Design review of a minibinder against a Ferrimonas AcrR-family regulator

The target was a DNA-binding transcriptional regulator of the AcrR family from Ferrimonas, possibly a single domain of the full protein. The site lay along a helix near its C-terminus and took in neighbouring loops. Every structure and every verdict on binding here came from computation, not experiment.

Target sequence: MRASIIREAKLEISKCGPGSISVLALSKKLGISKNFLYSEFKNREGIVGSVLIELFSGLYNTGVSVNNCEHFNAKEKIVAYYSLCVIKPLINRGDIGVHFLLHNMPFWVGLDEDKKEEMKVAFKLHFDFIERVMVRHGIEHSPDFLELAKVKLNALERGLLLTMANILNPCRKHQAKDIINIISHEVKGLFVTHSEQIDQDKVSVWVEAFINSLPEWAD

Starting binder, 64 residues: DRKREIIKMALEQLVRGYLERYGFDSDVDEVIAYTRRKMRKLGYNDIDEEELAKLVKEIIEELS

The predicted pose of the binder on its target:
Amino acid sequence: MRASIIREAKLEISKCGPGSISVLALSKKLGISKNFLYSEFKNREGIVGSVLIELFSGLYNTGVSVNNCEHFNAKEKIVAYYSLCVIKPLINRGDIGVHFLLHNMPFWVGLDEDKKEEMKVAFKLHFDFIERVMVRHGIEHSPDFLELAKVKLNALERGLLLTMANILNPCRKHQAKDIINIISHEVKGLFVTHSEQIDQDKVSVWVEAFINSLPEWAD
Amino acid sequence: DRKREIIKMALEQLVRGYLERYGFDSDVDEVIAYTRRKMRKLGYNDIDEEELAKLVKEIIEELS
Repeated sequence: MRASIIREAKLEISKCGPGSISVLALSKKLGISKNFLYSEFKNREGIVGSVLIELFSGLYNTGVSVNNCEHFNAKEKIVAYYSLCVIKPLINRGDIGVHFLLHNMPFWVGLDEDKKEEMKVAFKLHFDFIERVMVRHGIEHSPDFLELAKVKLNALERGLLLTMANILNPCRKHQAKDIINIISHEVKGLFVTHSEQIDQDKVSVWVEAFINSLPEWAD
Repeated sequence: DRKREIIKMALEQLVRGYLERYGFDSDVDEVIAYTRRKMRKLGYNDIDEEELAKLVKEIIEELS
């Protein structure tokens, strides 16, 4: 029941934006009591926030799959992961609608404290992906390097999302190869002292095969 | 060669995704048919069908 509520909320957000979510409207549409929705989600912000937490949980699982890929060096893992972080919201209608809510103060104020804590944990897991790759590959870097790398990759991810999701964007295609190329250049600059090459064709094929192996991404 | 390595990597991802979704006891012929359709969608239309079937069977055995 919880999963079906989140799925319906995501569909509504994809059509009408996160402001369209109403506990009363969802109760009527799904035939679920308002008392159940309030006990499970606390308020409409809790429902919307649960969609965003589900997005971050999906990104964490994507990161596990990428980090387990034996065909990739560390740079290729970072490129693949951040490429998927950009591509997934662009092809998943509801994910775009919630991706920027962490910049919305009324939304944040409306979340209950348990949901705020859950959100902080989910975001940190995403924010720290590069650190998990570096641990897996035995790469040591200063805390200052790690912090800057996380900020740069997050800024690039969100800038690409904002640009590619712009309704007025004159570029009509969101090709995986273009996203991979842009992110590859950033990763190359971050790890200039490491000689390993980024095989962009290999990353592109893997990323597209990964997308096509998941029903939610193939639609 | 490099092209063959990339094709095998893509097949591994597709087979793993299918088995994780539908179970590791899935019908081998259905996994083969699934991966053939997905590889064609990825632009790999010229893979020998007997070789593809052989690679898929090997991957299933390795994941089992």

The target helix ran through Asp201, Lys202, Val205, Trp206, Glu208, Ala209, Phe210, Asn212 and Ser213, with His71, Asp199 and Pro215 in loops nearby. The binder laid its first helix along this surface, while its second helix met the stretch from Glu208 to Asn212. The starting binder served as the best design so far until a variant displaced it.

The variant with A10I and L42F was predicted to underperform the starting binder. Binder Ala10 had only grazed target Val205 and Ala209, while Leu42 had rested against Glu208 and Ala209. The variant could not be placed reliably on the target. Both substitutions added bulk near Ala209, so crowding was plausible, but neither could be blamed alone.

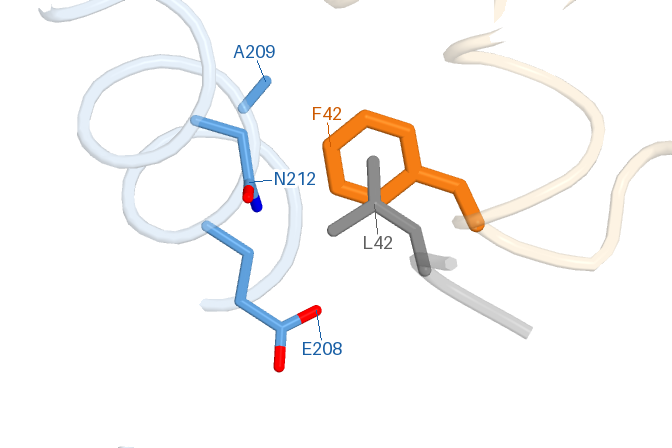
L42F is shown with target Glu208, Ala209 and Asn212, with the old side chain in gray, the new one in orange and target residues in blue. These views use one predicted model apiece and draw its polar contacts as dashes; the text goes by what most predictions agree on, which may be fewer bonds.

Under R21Q and Y34E, predicted affinity went down. Binder Arg21 had hydrogen-bonded to the backbone of target Ser213 and touched Pro215, and Tyr34 had hydrogen-bonded to the backbone of Asn212. No dependable binding mode emerged. Together the substitutions shortened two side chains and made the binder more negative beside the target's acidic tail, and their effects could not be separated.

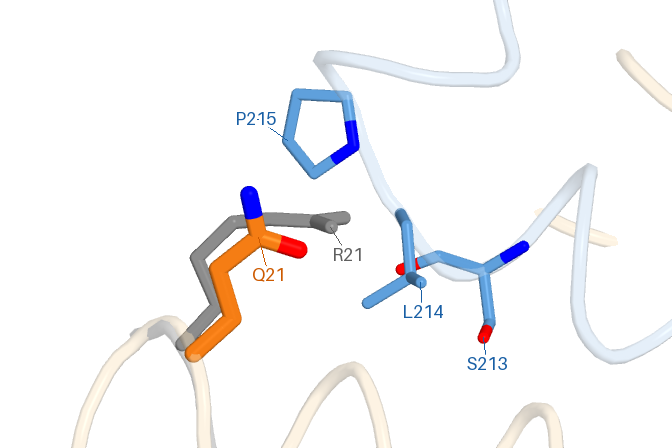
R21Q is shown near target Ser213, Leu214 and Pro215, with the variant laid onto the earlier design's pose.

In the modelled complex, Y44Q was an affinity-reducing change, and it left the binder's placement uncertain. Tyr44, in a binder loop, had made only glancing contact with target Val205, which hardly explained the result. Its ring may have supported the binder's own fold.

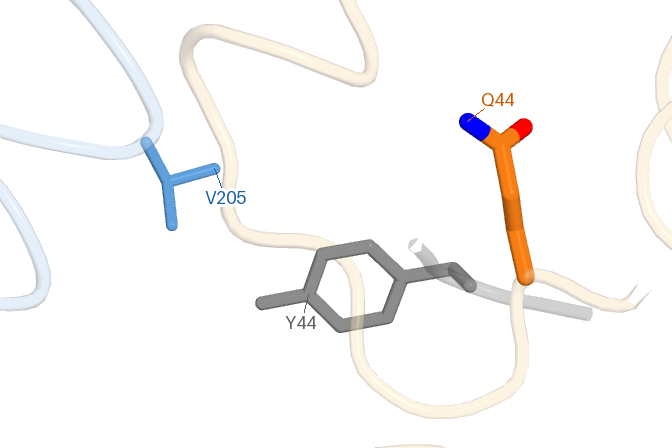
Y44Q is shown near target Val205, with the variant laid onto the earlier design's pose.

With R2N and E12I, the predicted association seemed to deteriorate. Binder Arg2 had formed salt bridges with target Asp199 and Asp201, and Glu12 had hydrogen-bonded to His71. The variant found no convincing position on the target. Asparagine lacks the charge for those bridges and isoleucine's side chain cannot hydrogen-bond, so either loss might have mattered.

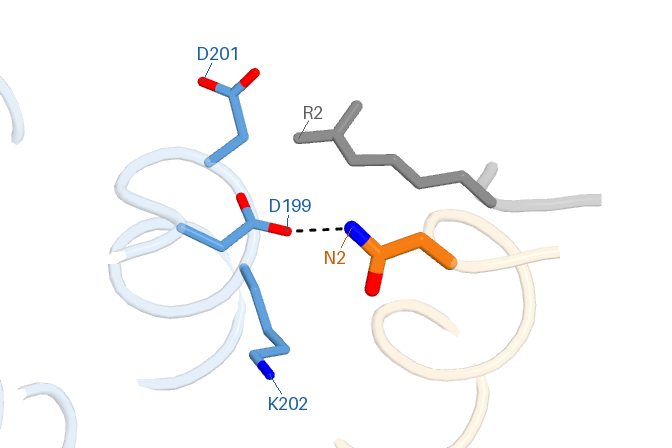
R2N is shown with target Asp199, Asp201 and Lys202.

A variant carrying M9R and E12A was computed to underperform the best design so far. Binder Met9 had nestled among target His71, Lys202, Val205 and Trp206, and again the new complex was too uncertain to interpret. A positive charge beside Lys202 in a largely nonpolar spot was a likely liability, although alanine also removed Glu12's means of bonding to His71.

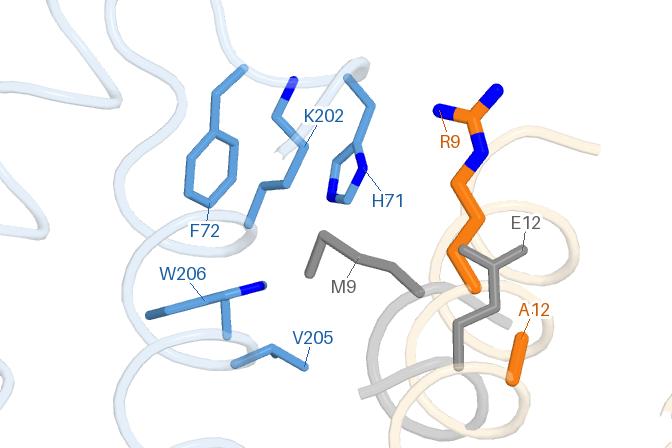
M9R and E12A are shown with target His71, Phe72, Lys202, Val205 and Trp206.

Under I6L, predicted affinity rose sharply. Binder Leu6 lay against target Lys202 and Val205 just as isoleucine had, and Leu14 actually lost contact with Ala209, so the contacts did not explain the gain. Leucine branches farther from the backbone and favors helices more, which may have improved the fit. This variant became the best design so far.

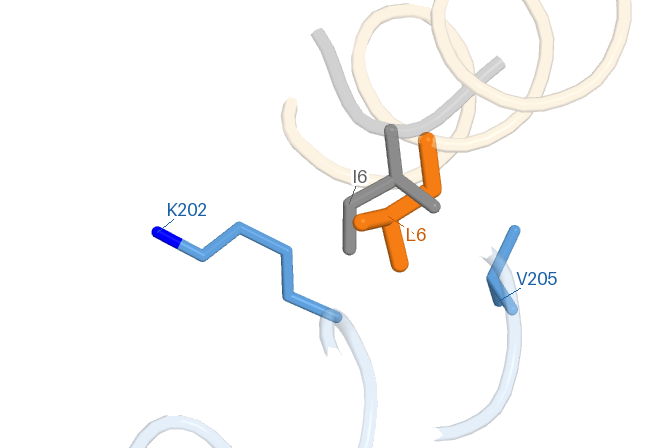
I6L is shown with target Lys202 and Val205.

For the binder on the target, L42I was predicted to be an affinity-reducing change. Binder Leu42 by now reached target Asn212 as well as Glu208 and Ala209, whereas isoleucine kept only the latter two. A new salt bridge from binder Lys41 to target Asp219 and closer contact between Tyr44 and Val205 did not compensate. The shape of the side chain apparently mattered as well as its nonpolar character.

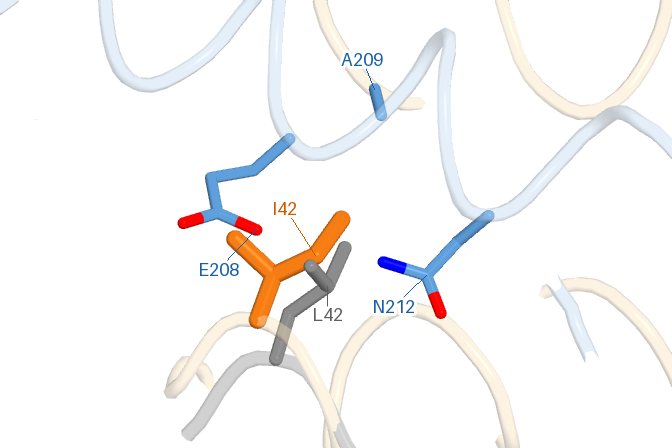
L42I is shown with target Glu208, Ala209 and Asn212.

With R2K and K38R, the modelled association appeared to weaken. Binder Lys2 preserved the salt bridges to target Asp199 and Asp201. Arg38 kept lysine's contact and hydrogen bond with Asn212, and added further hydrogen bonding there and a salt bridge to Asp219. The richer contacts did not account for the decline, and neither substitution was tested alone.

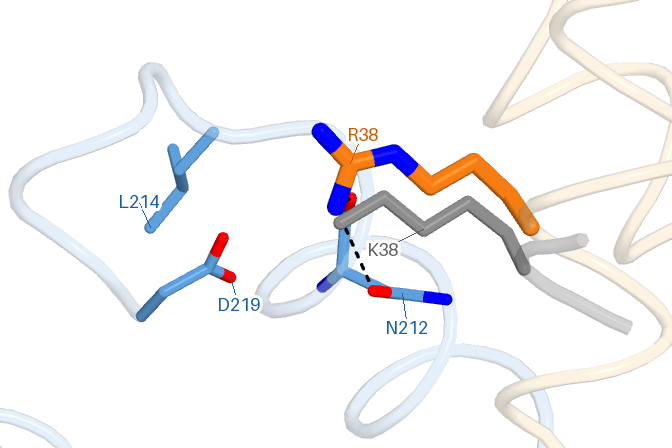
K38R is shown with target Asn212, Leu214 and Asp219.

The G17A variant was predicted to perform like the best design so far. Binder Ala17 skimmed target Ser213 as glycine had, while Leu14 lost contact with Asn212. The extra methyl group seemed tolerated without being useful, and glycine was retained.

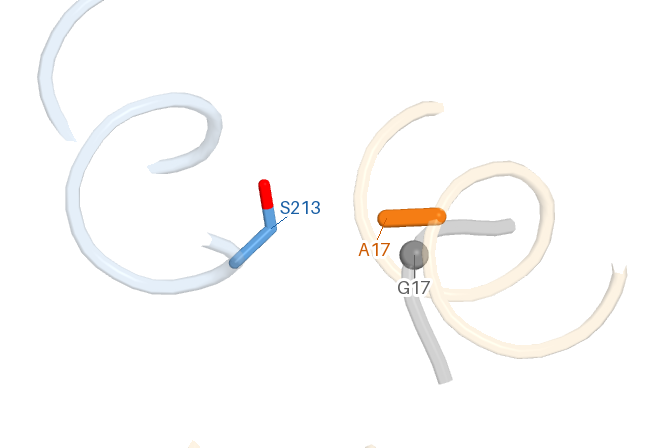
G17A is shown with target Ser213.

Under M9I, computed affinity went up. Binder Ile9 kept methionine's contacts with target His71, Lys202 and Trp206 but gave up Val205. Elsewhere, Leu6 gained contact with Asp201 and Leu14 regained Ala209. A shorter, stiffer nonpolar side chain may have let the whole helix settle more closely. M9I joined I6L in the best design so far.

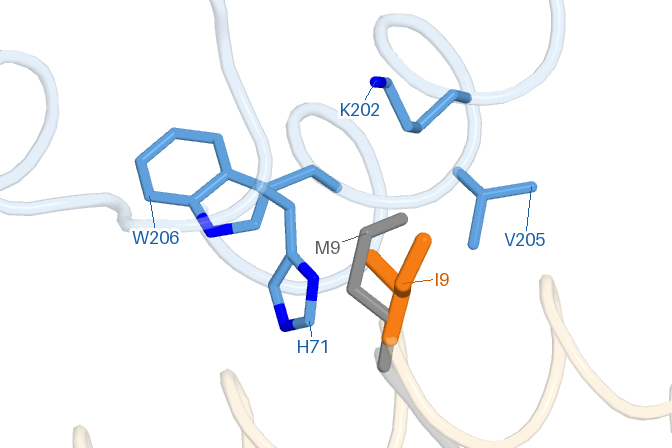
M9I is shown with target His71, Lys202, Val205 and Trp206.

In the predicted complex, K38Y reduced affinity. Binder Tyr38 still leaned on target Asn212 but lost the hydrogen bond that lysine had made to its backbone. A flexible chain ending in an amine was probably better suited than a rigid ring to reaching a carbonyl near the end of the target helix.

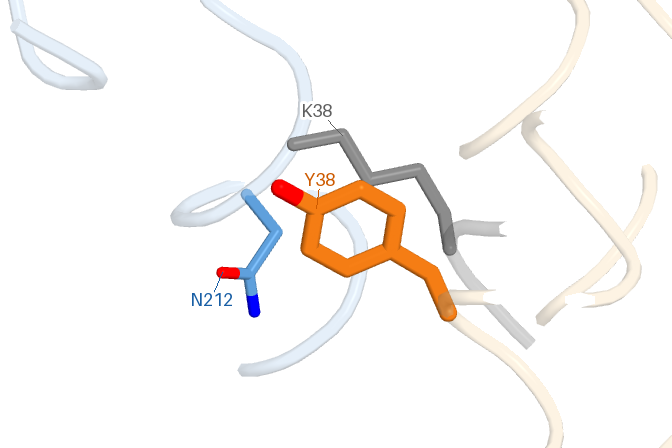
K38Y is shown with target Asn212.

With K41I, the predicted association seemed to hold. Binder Lys41 had been hydrogen-bonding to target Asn212, which isoleucine scarcely reached. That bond evidently contributed little, perhaps because water could replace it. The substitution was not carried forward.

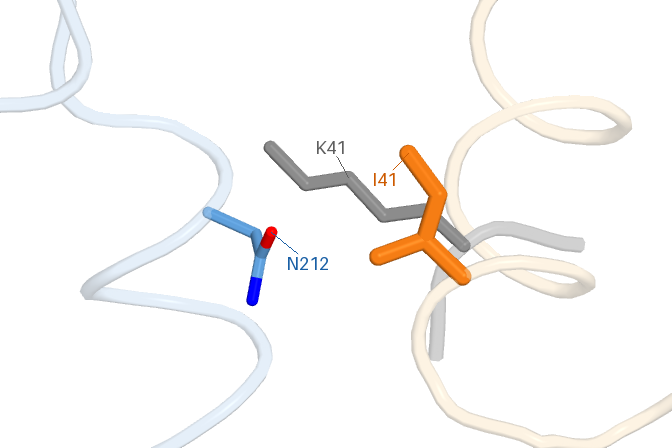
K41I is shown with target Asn212.

The L42N variant was expected to bind less well than the best design so far. Binder Asn42 made a hydrogen bond to target Asn212 but surrendered leucine's packing against Glu208, Ala209 and Asn212. Together with L42I, this suggested that close nonpolar contact here was worth more than an added polar bond.

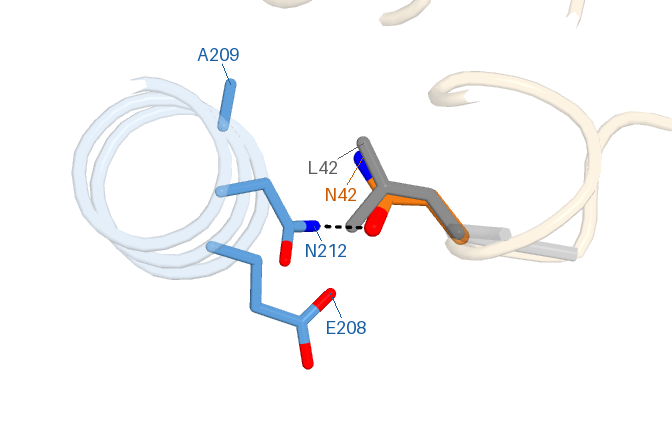
L42N is shown with target Glu208, Ala209 and Asn212.

Under Q13Y and E50D, predicted affinity fell steeply. Binder Tyr13 touched target Trp206, Ala209 and Phe210 as glutamine had, and also reached Ser213. Binder Tyr34 gained contact with Leu214, while Arg21 lost Pro215. Position 50, in the third helix, had no consistent target contact before or after. The large ring may have shifted the binder, but aspartate could also have weakened its helix, so the cause remained open.

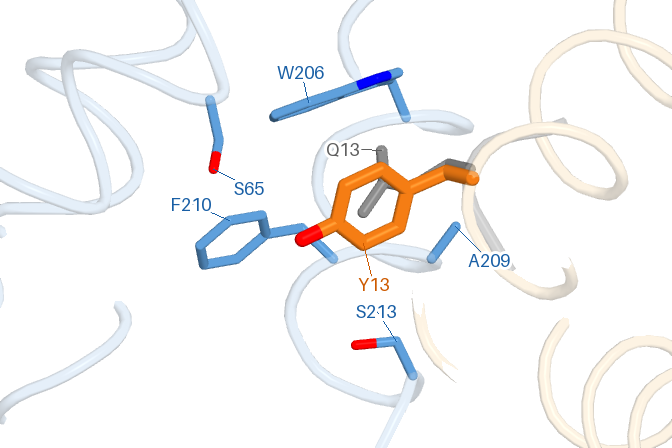
Q13Y is shown with target Ser65, Trp206, Ala209, Phe210 and Ser213.

For the modelled complex, combining R21Q with Y34W enhanced affinity. By this stage binder Arg21 only rested on target Pro215, a contact glutamine preserved. Tyr34 had been just brushing Asn212 and Ser213, whereas tryptophan settled against Ser213. The broader ring was a plausible source of the gain, though it was not isolated. R21Q had fared poorly alongside Y34E in the starting binder, so its outcome depended on the accompanying substitution or the background. Both substitutions entered the best design so far.

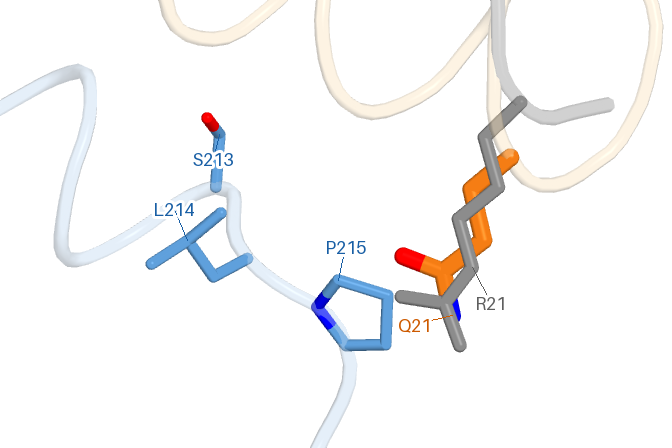
R21Q is shown with target Ser213, Leu214 and Pro215.

With T35S, the computed association seemed unchanged. Neither side chain at binder position 35 made lasting contact with the target. Binder Leu42 gained contact with target Ala209 while Gln13 lost a hydrogen bond to Trp206, with little net effect, and threonine stayed.

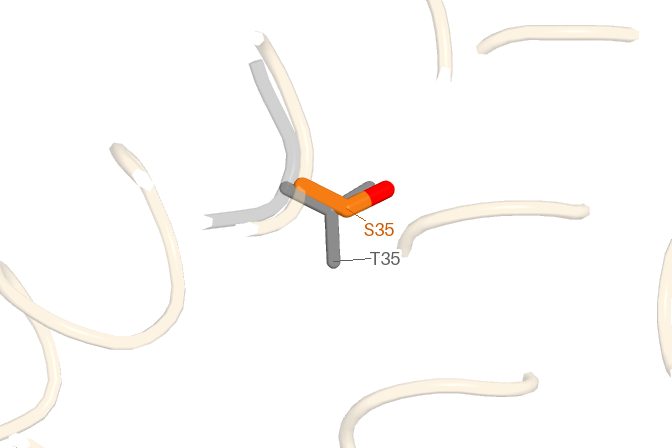
T35S is shown, with no target residue close enough to be drawn.

The best design overall carried I6L, M9I, R21Q and Y34W. It was predicted to bind far better than the starting binder, and its interface was modelled with confidence.

Final binder: DRKRELIKIALEQLVRGYLEQYGFDSDVDEVIAWTRRKMRKLGYNDIDEEELAKLVKEIIEELS

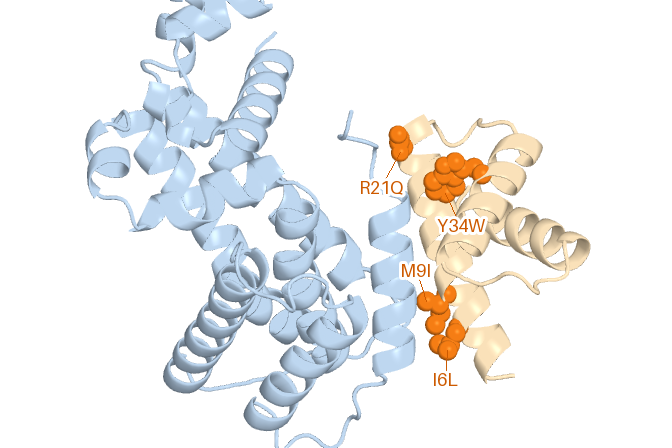
The whole final complex is shown with the target in pale blue, the binder in pale orange and the side chains that differ from the start as orange spheres.

The predictions favored precisely shaped aliphatic side chains at the heart of this interface: binder Leu6 against target Asp201, Lys202 and Val205, Ile9 against His71, Lys202 and Trp206, and Leu42 against Glu208. Leu14, never varied, covered Ala209 and Asn212. Around these, the favored design had Arg2 paired with Asp199 and Asp201, Glu12 bonded to His71, Gln13 bonded to Trp206 and lying over Ala209 and Phe210, and Lys38 reaching the backbone of Asn212. At the far end, it placed Trp34 on Ser213 and Gln21 on Pro215.

Binder positions 17, 35 and 41 tolerated the substitutions tried. The predictions argued against isoleucine or asparagine at 42, tyrosine at 38 and glutamine at 44. On the weaker evidence of paired substitutions, they also discouraged a positive charge at 9, a negative charge at 34, added bulk at 10, 13 or 42, and removing the charges at 2 and 12. Overall, they favored refining the fit of nonpolar side chains over adding hydrogen bonds or salt bridges.